Student: The target is the enamine deaminase RidA from an unclassified Acidobacteriota bacterium: MKKTTTLLLLVLVTVAPVAAQKLEKINPPGLSKPASGTYTQIVRAGKLLFIAGQTATNSEGKVVGPGMKEQVDQVFANLLTALKSQGADFSQVVKMTTYVTSISEFRAPDVAAVRARWVGSSPPANTLVQIQQLADPAYKVEIEATAVLP

The starting binder is this nanobody: QWQLVESGGGLVQAGGSLRLSCTASGFGFRDYLMGWYRQTAGNEREWVAFITFVGATNYADSVKGRFTISRDNAKNTVYLQMNSLKPEDTAVYYCAAEPSPEEGKSDSKYKYWGQGTPVTVSS

Here is the predicted structure of the unmutated complex.
Amino acid sequence: MKKTTTLLLLVLVTVAPVAAQKLEKINPPGLSKPASGTYTQIVRAGKLLFIAGQTATNSEGKVVGPGMKEQVDQVFANLLTALKSQGADFSQVVKMTTYVTSISEFRAPDVAAVRARWVGSSPPANTLVQIQQLADPAYKVEIEATAVLP
Amino acid sequence: QWQLVESGGGLVQAGGSLRLSCTASGFGFRDYLMGWYRQTAGNEREWVAFITFVGATNYADSVKGRFTISRDNAKNTVYLQMNSLKPEDTAVYYCAAEPSPEEGKSDSKYKYWGQGTPVTVSS
Repeated sequence: MKKTTTLLLLVLVTVAPVAAQKLEKINPPGLSKPASGTYTQIVRAGKLLFIAGQTATNSEGKVVGPGMKEQVDQVFANLLTALKSQGADFSQVVKMTTYVTSISEFRAPDVAAVRARWVGSSPPANTLVQIQQLADPAYKVEIEATAVLP
Repeated sequence: QWQLVESGGGLVQAGGSLRLSCTASGFGFRDYLMGWYRQTAGNEREWVAFITFVGATNYADSVKGRFTISRDNAKNTVYLQMNSLKPEDTAVYYCAAEPSPEEGKSDSKYKYWGQGTPVTVSS
């Protein structure tokens, strides 16, 4: 009676170990380096990109503004810099979380026009919240994003 | 057809300066992201700088503090002022125009390139 051991052998042979997912932690050129070293600008987990909250600080370390329009534009420019460093663009962004110090300023017609130019006709999921203050009192807006690579 | 024409490249000694210009023919220049890229032989094009349709600028780490991108929408022109040039800046410099990001797919039909202008920095 040849054991149903043959059946057990089939089950054991069909189970292959799953390789661990590699995490890549990246501070791309063109974004300001995190001053404290307590976070990374981008974490890539396979096809997922997690992009740290971008603020109105340009690649030279200067806060732009003081207006909401200029700050929104700089934040999206920083998101684009991050995406392009990974071979992506805004079409791969699936989620944004948007923190502002004033929703009324963020929704002003000239700011809304800039936002529409950036996100286009197929915008990602978004959370918009008004908060008391960002990490620098000069910041009016911060946006974090998650993207899915092709 | 949308065209980009670069000018201002050449030979310069290390520590010198050059100003590149890129003039666009086409409607809606003010609505484009404008950028500069560079390429050395056998390598992929490297991003250098871009300027948005509102005027935000970002620079690659290798050029920040030395290069300045600007635009003149009345002249359909983007500029790259290159100061404190190093031999490592030797490359062919390309101007690029991208429509707004919702149209900024990686396909070449959504991004326009100039012919390139060579820059040589001698030591």

Numbering each chain sequentially, how does it sit?

Tutor: All structures and outcomes here come from computation, not experiment. CDR2 lies along the target helix spanning D73 to T81. Binder L33, T52, F53 and P101 gather around target W118, while binder D31 and E98 form salt bridges with target R117 and K84, respectively. The framework meets target loops at G30 and S59.

Student: Binder N58 hydrogen-bonds to target Q74, N78, T81 and the S59 backbone. Does N58Y/P101R strengthen predicted binding?

Tutor: No, it weakens greatly, so the start remains the incumbent, our best so far. Y58 still bonds to target Q74 and N78 but loses S59 and T81, while R101 leaves target W118 for F90 and S91. Either mutation could be responsible.

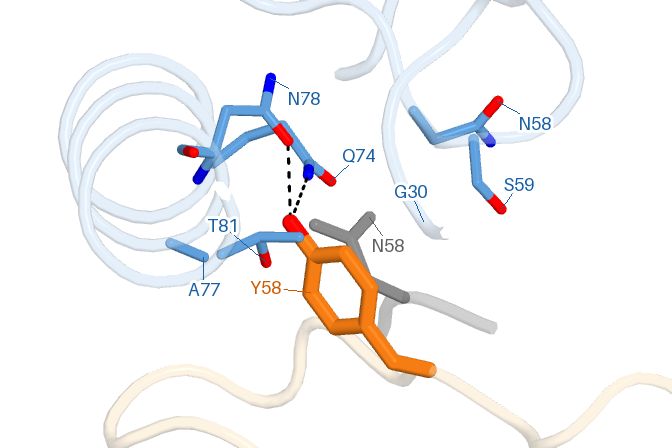
N58Y near target Q74, N78 and T81, with the old side chain gray, the new orange and target residues blue. Only one of the repeated predictions is pictured each time, with dashes for its possible hydrogen bonds; the description keeps to bonds found in a majority of the models.

Student: Binder V54 rests against target D73 and V114, and binder S100 grazes target R117. V54N/S100A: keep or toss?

Tutor: Toss; predicted binding is far worse. No reliable pose emerges, so contacts cannot explain why.

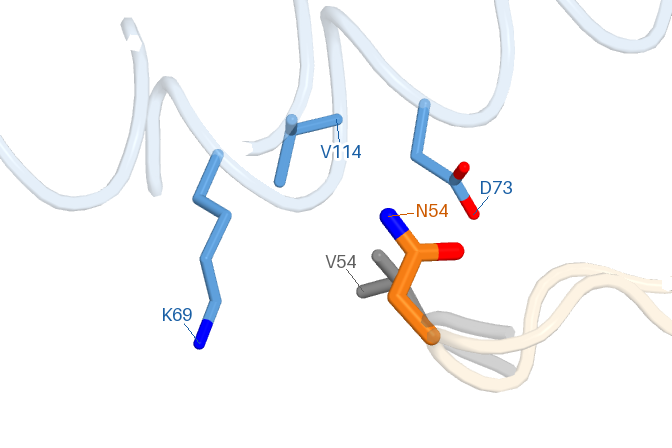
V54N overlaid on the earlier pose, near target K69, D73 and V114.

Student: L33F/N58R alters a contact with target W118 and the CDR2 hydrogen-bond network. What is the predicted consequence?

Tutor: Greatly reduced binding, without a dependable pose. Both replacements are larger, so crowding is plausible.

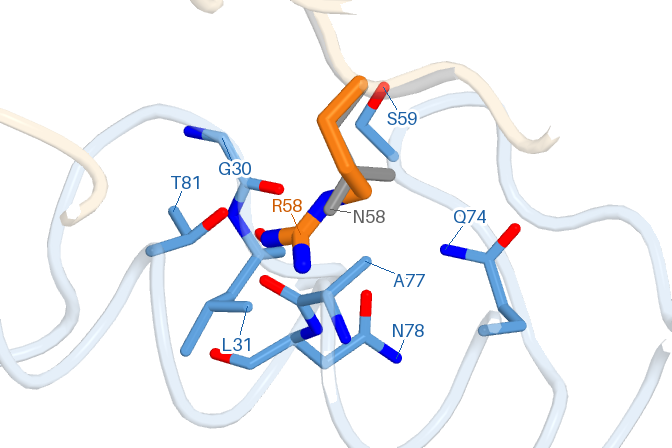
N58R overlaid on the earlier pose, near target S59, Q74, N78 and T81.

Student: Say we put V54H/S100W at those positions facing target D73, V114 and R117. Gain, loss or no real change?

Tutor: A predicted loss. H54 keeps valine's partners, and W100 adds packing against target F90, R117 and W118, plus a bond to R117's backbone. These contacts don't explain the decline.

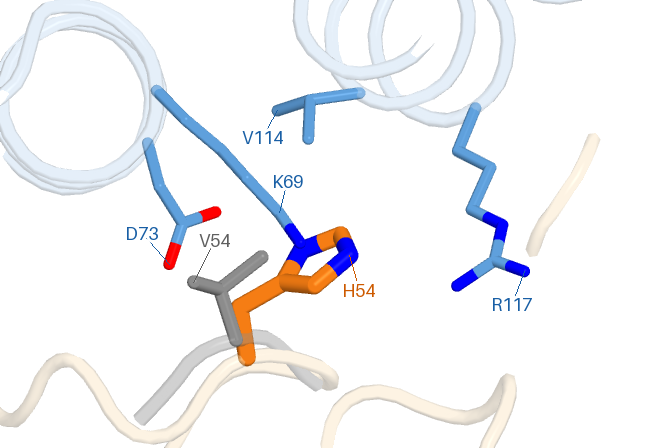
V54H near target K69, D73, V114 and R117.

Student: Binder L33 and P101 both touch target W118. Is binding up, down or flat after L33Y/P101M?

Tutor: Far down in the prediction, with no trustworthy placement. Perhaps the space around that tryptophan suits compact side chains.

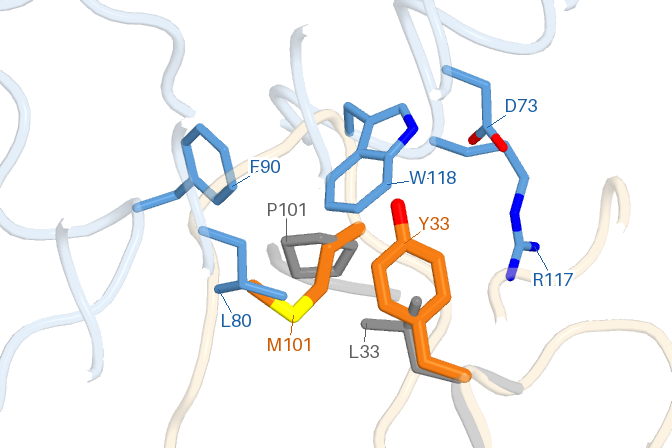
L33Y/P101M overlaid on the earlier pose, near target F90 and W118.

Student: Binder G28 has no steady contact, unlike the hydrogen-bonded N58. Could G28T/N58F cost some grip?

Tutor: Yes, the modelled grip loosens sharply, and the pose is uncertain. Phenylalanine cannot make asparagine's side-chain hydrogen bonds, a likely cost.

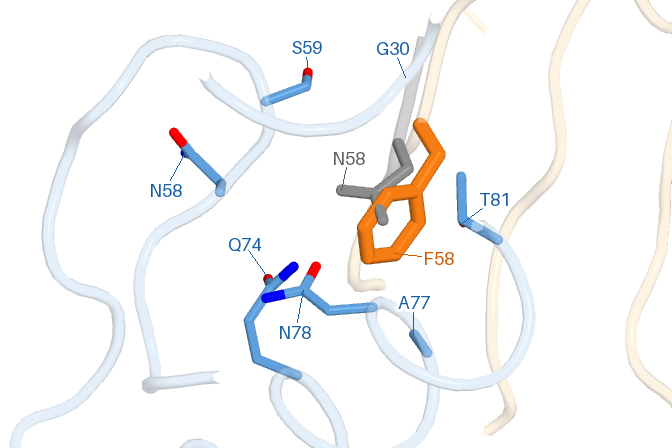
N58F near target S59, Q74, N78 and T81.

Student: Binder E102 only brushes target R117 and G120. Does N58F/E102S bind more strongly than the incumbent?

Tutor: No, predicted binding is much weaker, again without a settled pose. Suspicion falls on the shared N58F, though neither design isolates it.

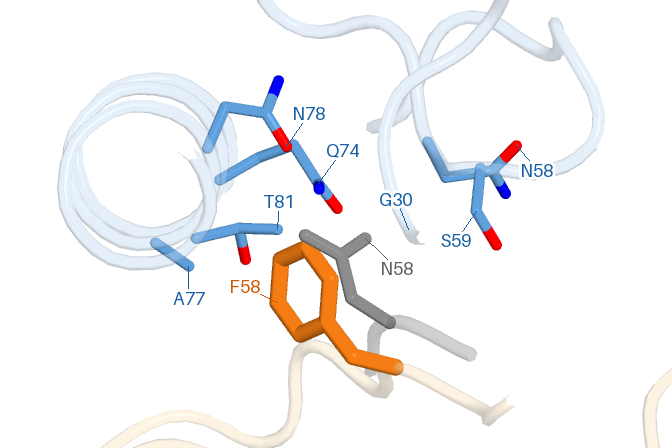
N58F beside target Q74, A77, N78 and T81.

Student: Binder F50 lies against target A77. F50V alone: keep or toss?

Tutor: Toss; computed binding worsens greatly. V50 makes no lasting contact, and binder W47 loses target T81. Valine is probably too short to reach the small alanine on that helix.

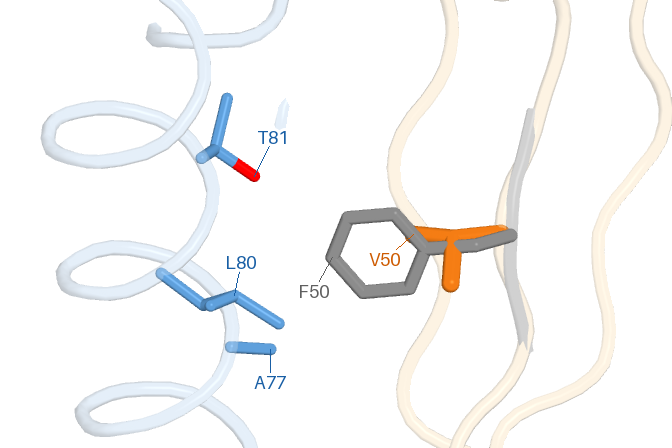
F50V near target A77, L80 and T81.

Student: E102S/S106T changes the glutamate skimming target R117 and a serine with no regular partner. How would you summarise its effect?

Tutor: Enhanced predicted binding, making this the incumbent. S102 settles against target R117 and T106 against target S91, while binder Y37 bonds to target K84. A smaller residue at 102 may let the loop approach, but credit belongs to the pair.

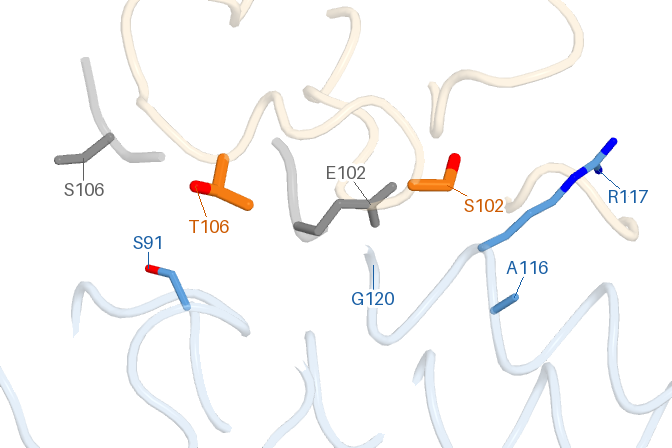
E102S/S106T near target S91 and R117, with the old binder overlaid on the new pose.

Student: Binder S100 now has no steady contact. Say we add S100P: gain, loss or no real change?

Tutor: A predicted gain, so it carries forward. P100 only grazes target R117, but binder P101 gains target F90 and binder G65's backbone bonds to target E60. Some contacts with target T81 and K84 go. Proline may help by stiffening CDR3 in a suitable shape.

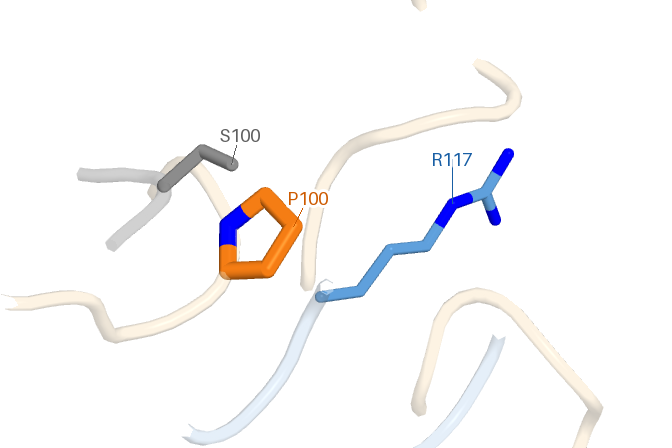
S100P beside target R117.

Student: Binder F50 still touches target A77. Up, down or flat after F50Y?

Tutor: Predicted binding goes down, although Y50 keeps that packing and hydrogen-bonds to target T81 and the A77 backbone. Stripping water from the hydroxyl may cost more than those bonds repay.

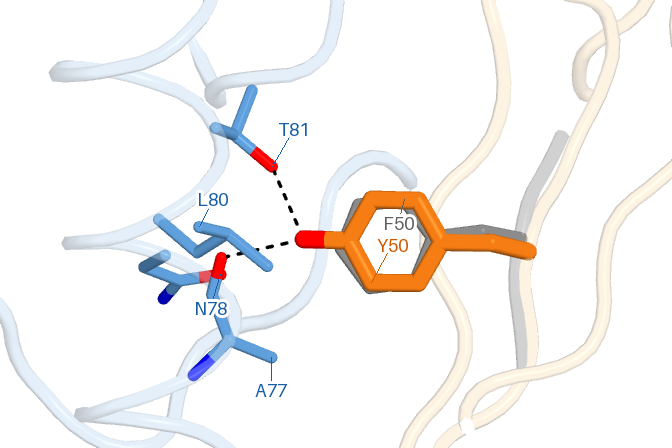
F50Y near target A77 and T81.

Student: Binder N58 retains its network, and P101 now touches target L80, F90 and W118. Could N58F/P101R cost some grip?

Tutor: Yes, the modelled grip loosens and the pose shifts. F58 merely rests on target A77, while R101 keeps target F90 and bonds to the V119 backbone but leaves L80 and W118. Lost hydrogen bonds and lost packing may both matter.

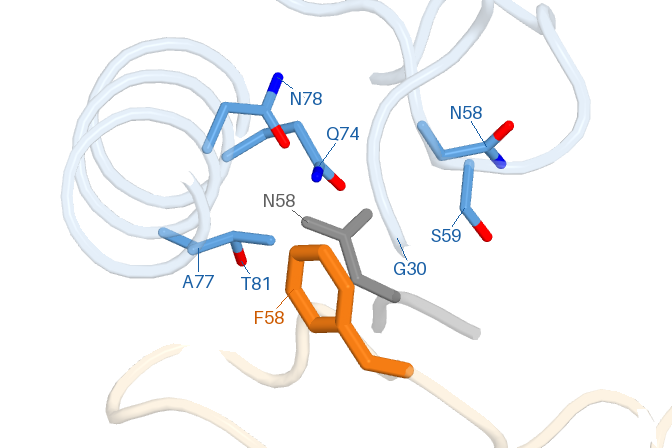
N58F near target S59, Q74, A77 and N78.

Student: Neither G28 nor K111 in the incumbent holds a steady contact. Does G28T/K111W bring stronger binding?

Tutor: Yes, stronger binding is predicted, and it becomes the incumbent. W111 leans on target K84, binder T106 bonds to target D89, and T28 finds no partner. In the starting design, K111 sat near that positively charged target lysine, so a neutral ring plausibly suits it better, though the mutations aren't separated.

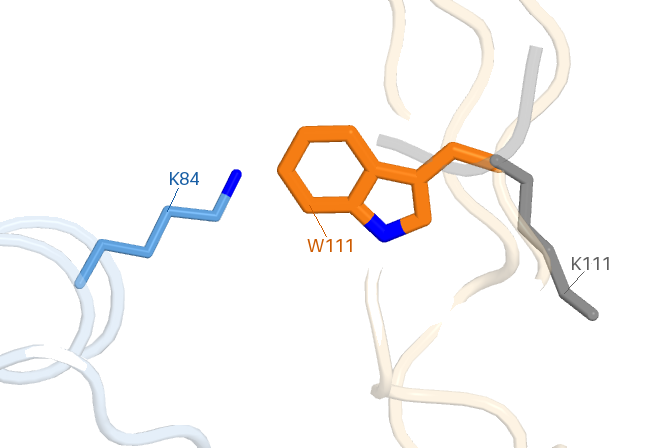
K111W beside target K84.

Student: Binder R30 lacks a stable partner, while P101 contacts target F90 and W118. R30S/P101R: keep or toss?

Tutor: Toss; expected binding worsens. R101 forms a salt bridge with target D89 but approaches the like-charged K84. S30 skims target R117, with which binder D31 and S102 lose hydrogen bonds. Those costs may outweigh the bridge.

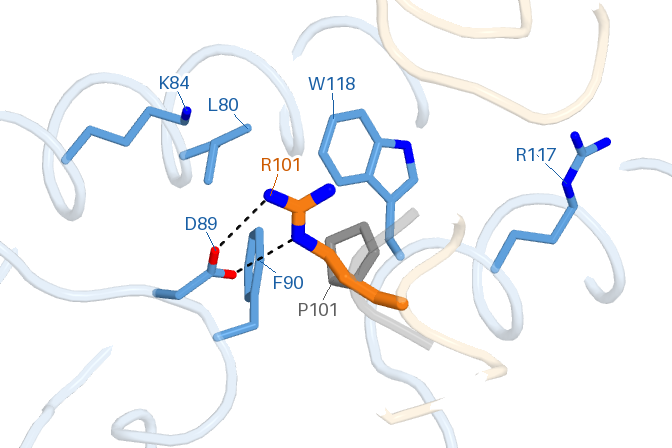
P101R near target L80, K84, D89 and W118.

Student: P101R/T106S changes that same proline and the threonine bonded to target D89. What is the consequence?

Tutor: Greatly reduced predicted binding. Without a credible pose, contacts cannot apportion the loss.

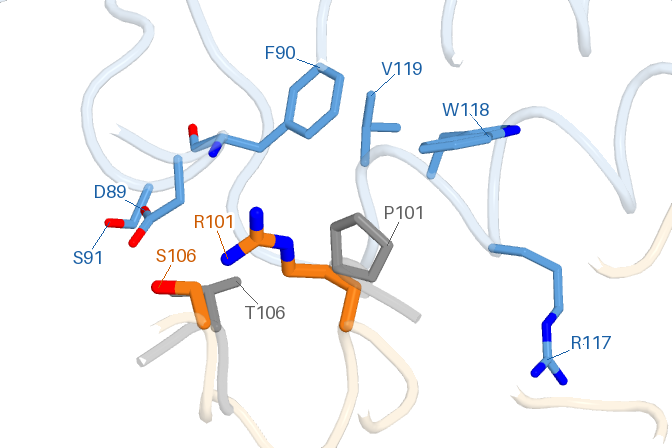
P101R/T106S overlaid on the earlier pose, near target D89, F90 and W118.

Student: Say we make only P101R, beside target F90 and W118. Gain, loss or no real change?

Tutor: A large predicted loss, with no reliable pose, so this mutation is damaging by itself. A long, charged side chain probably suits this aromatic patch poorly, and the loop also loses proline's rigidity.

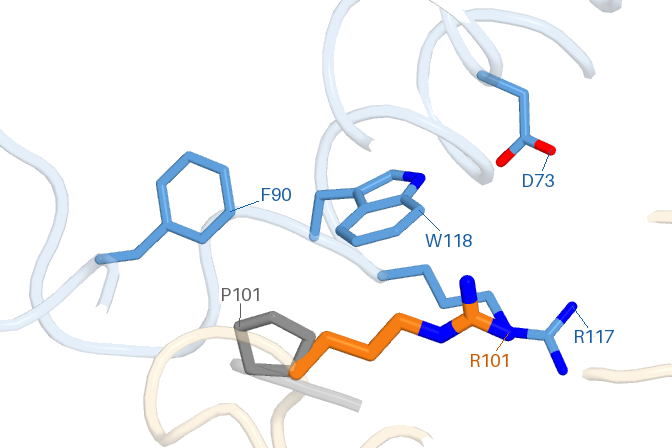
P101R near target F90, R117 and W118.

Student: Which design ranks highest overall?

Tutor: G28T/S100P/E102S/S106T/K111W, which has a confidently modelled interface and far better predicted binding than the start: QWQLVESGGGLVQAGGSLRLSCTASGFTFRDYLMGWYRQTAGNEREWVAFITFVGATNYADSVKGRFTISRDNAKNTVYLQMNSLKPEDTAVYYCAAEPPPSEGKTDSKYWYWGQGTPVTVSS

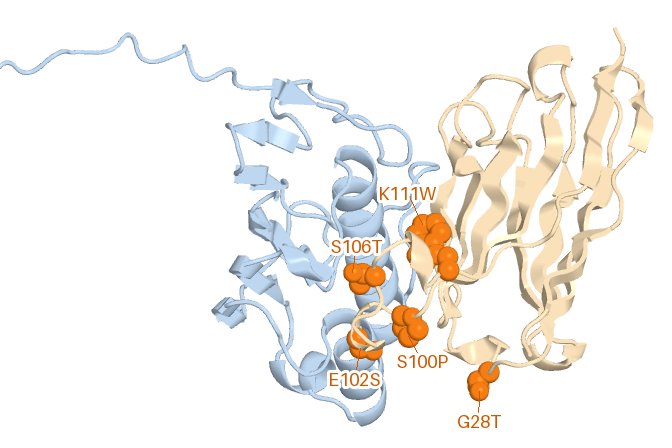
The final complex, with the target pale blue, the binder pale orange and side chains differing from the start as orange spheres.

Student: So what does this target want from a binder?

Tutor: The predictions favor asparagine at binder position 58, bonding to target S59, Q74, N78 and T81, and phenylalanine at binder position 50, reaching target A77 without a hydroxyl. They favor proline at 101 against target F90 and W118, with another proline just before it. Binder L33 and V54 supply compact hydrophobic packing, though they change only in paired mutations. Binder D31, T52, F53 and E98 also carry the modelled interface but are never varied.

At the edges, paired results support small polar S102 and T106 near target R117 and D89, and aromatic W111 against target K84. The predictions disfavor arginine at binder position 101, valine or tyrosine at 50, and designs with bulky residues at 33 or 58. Extra contacts alone do not ensure better predicted binding.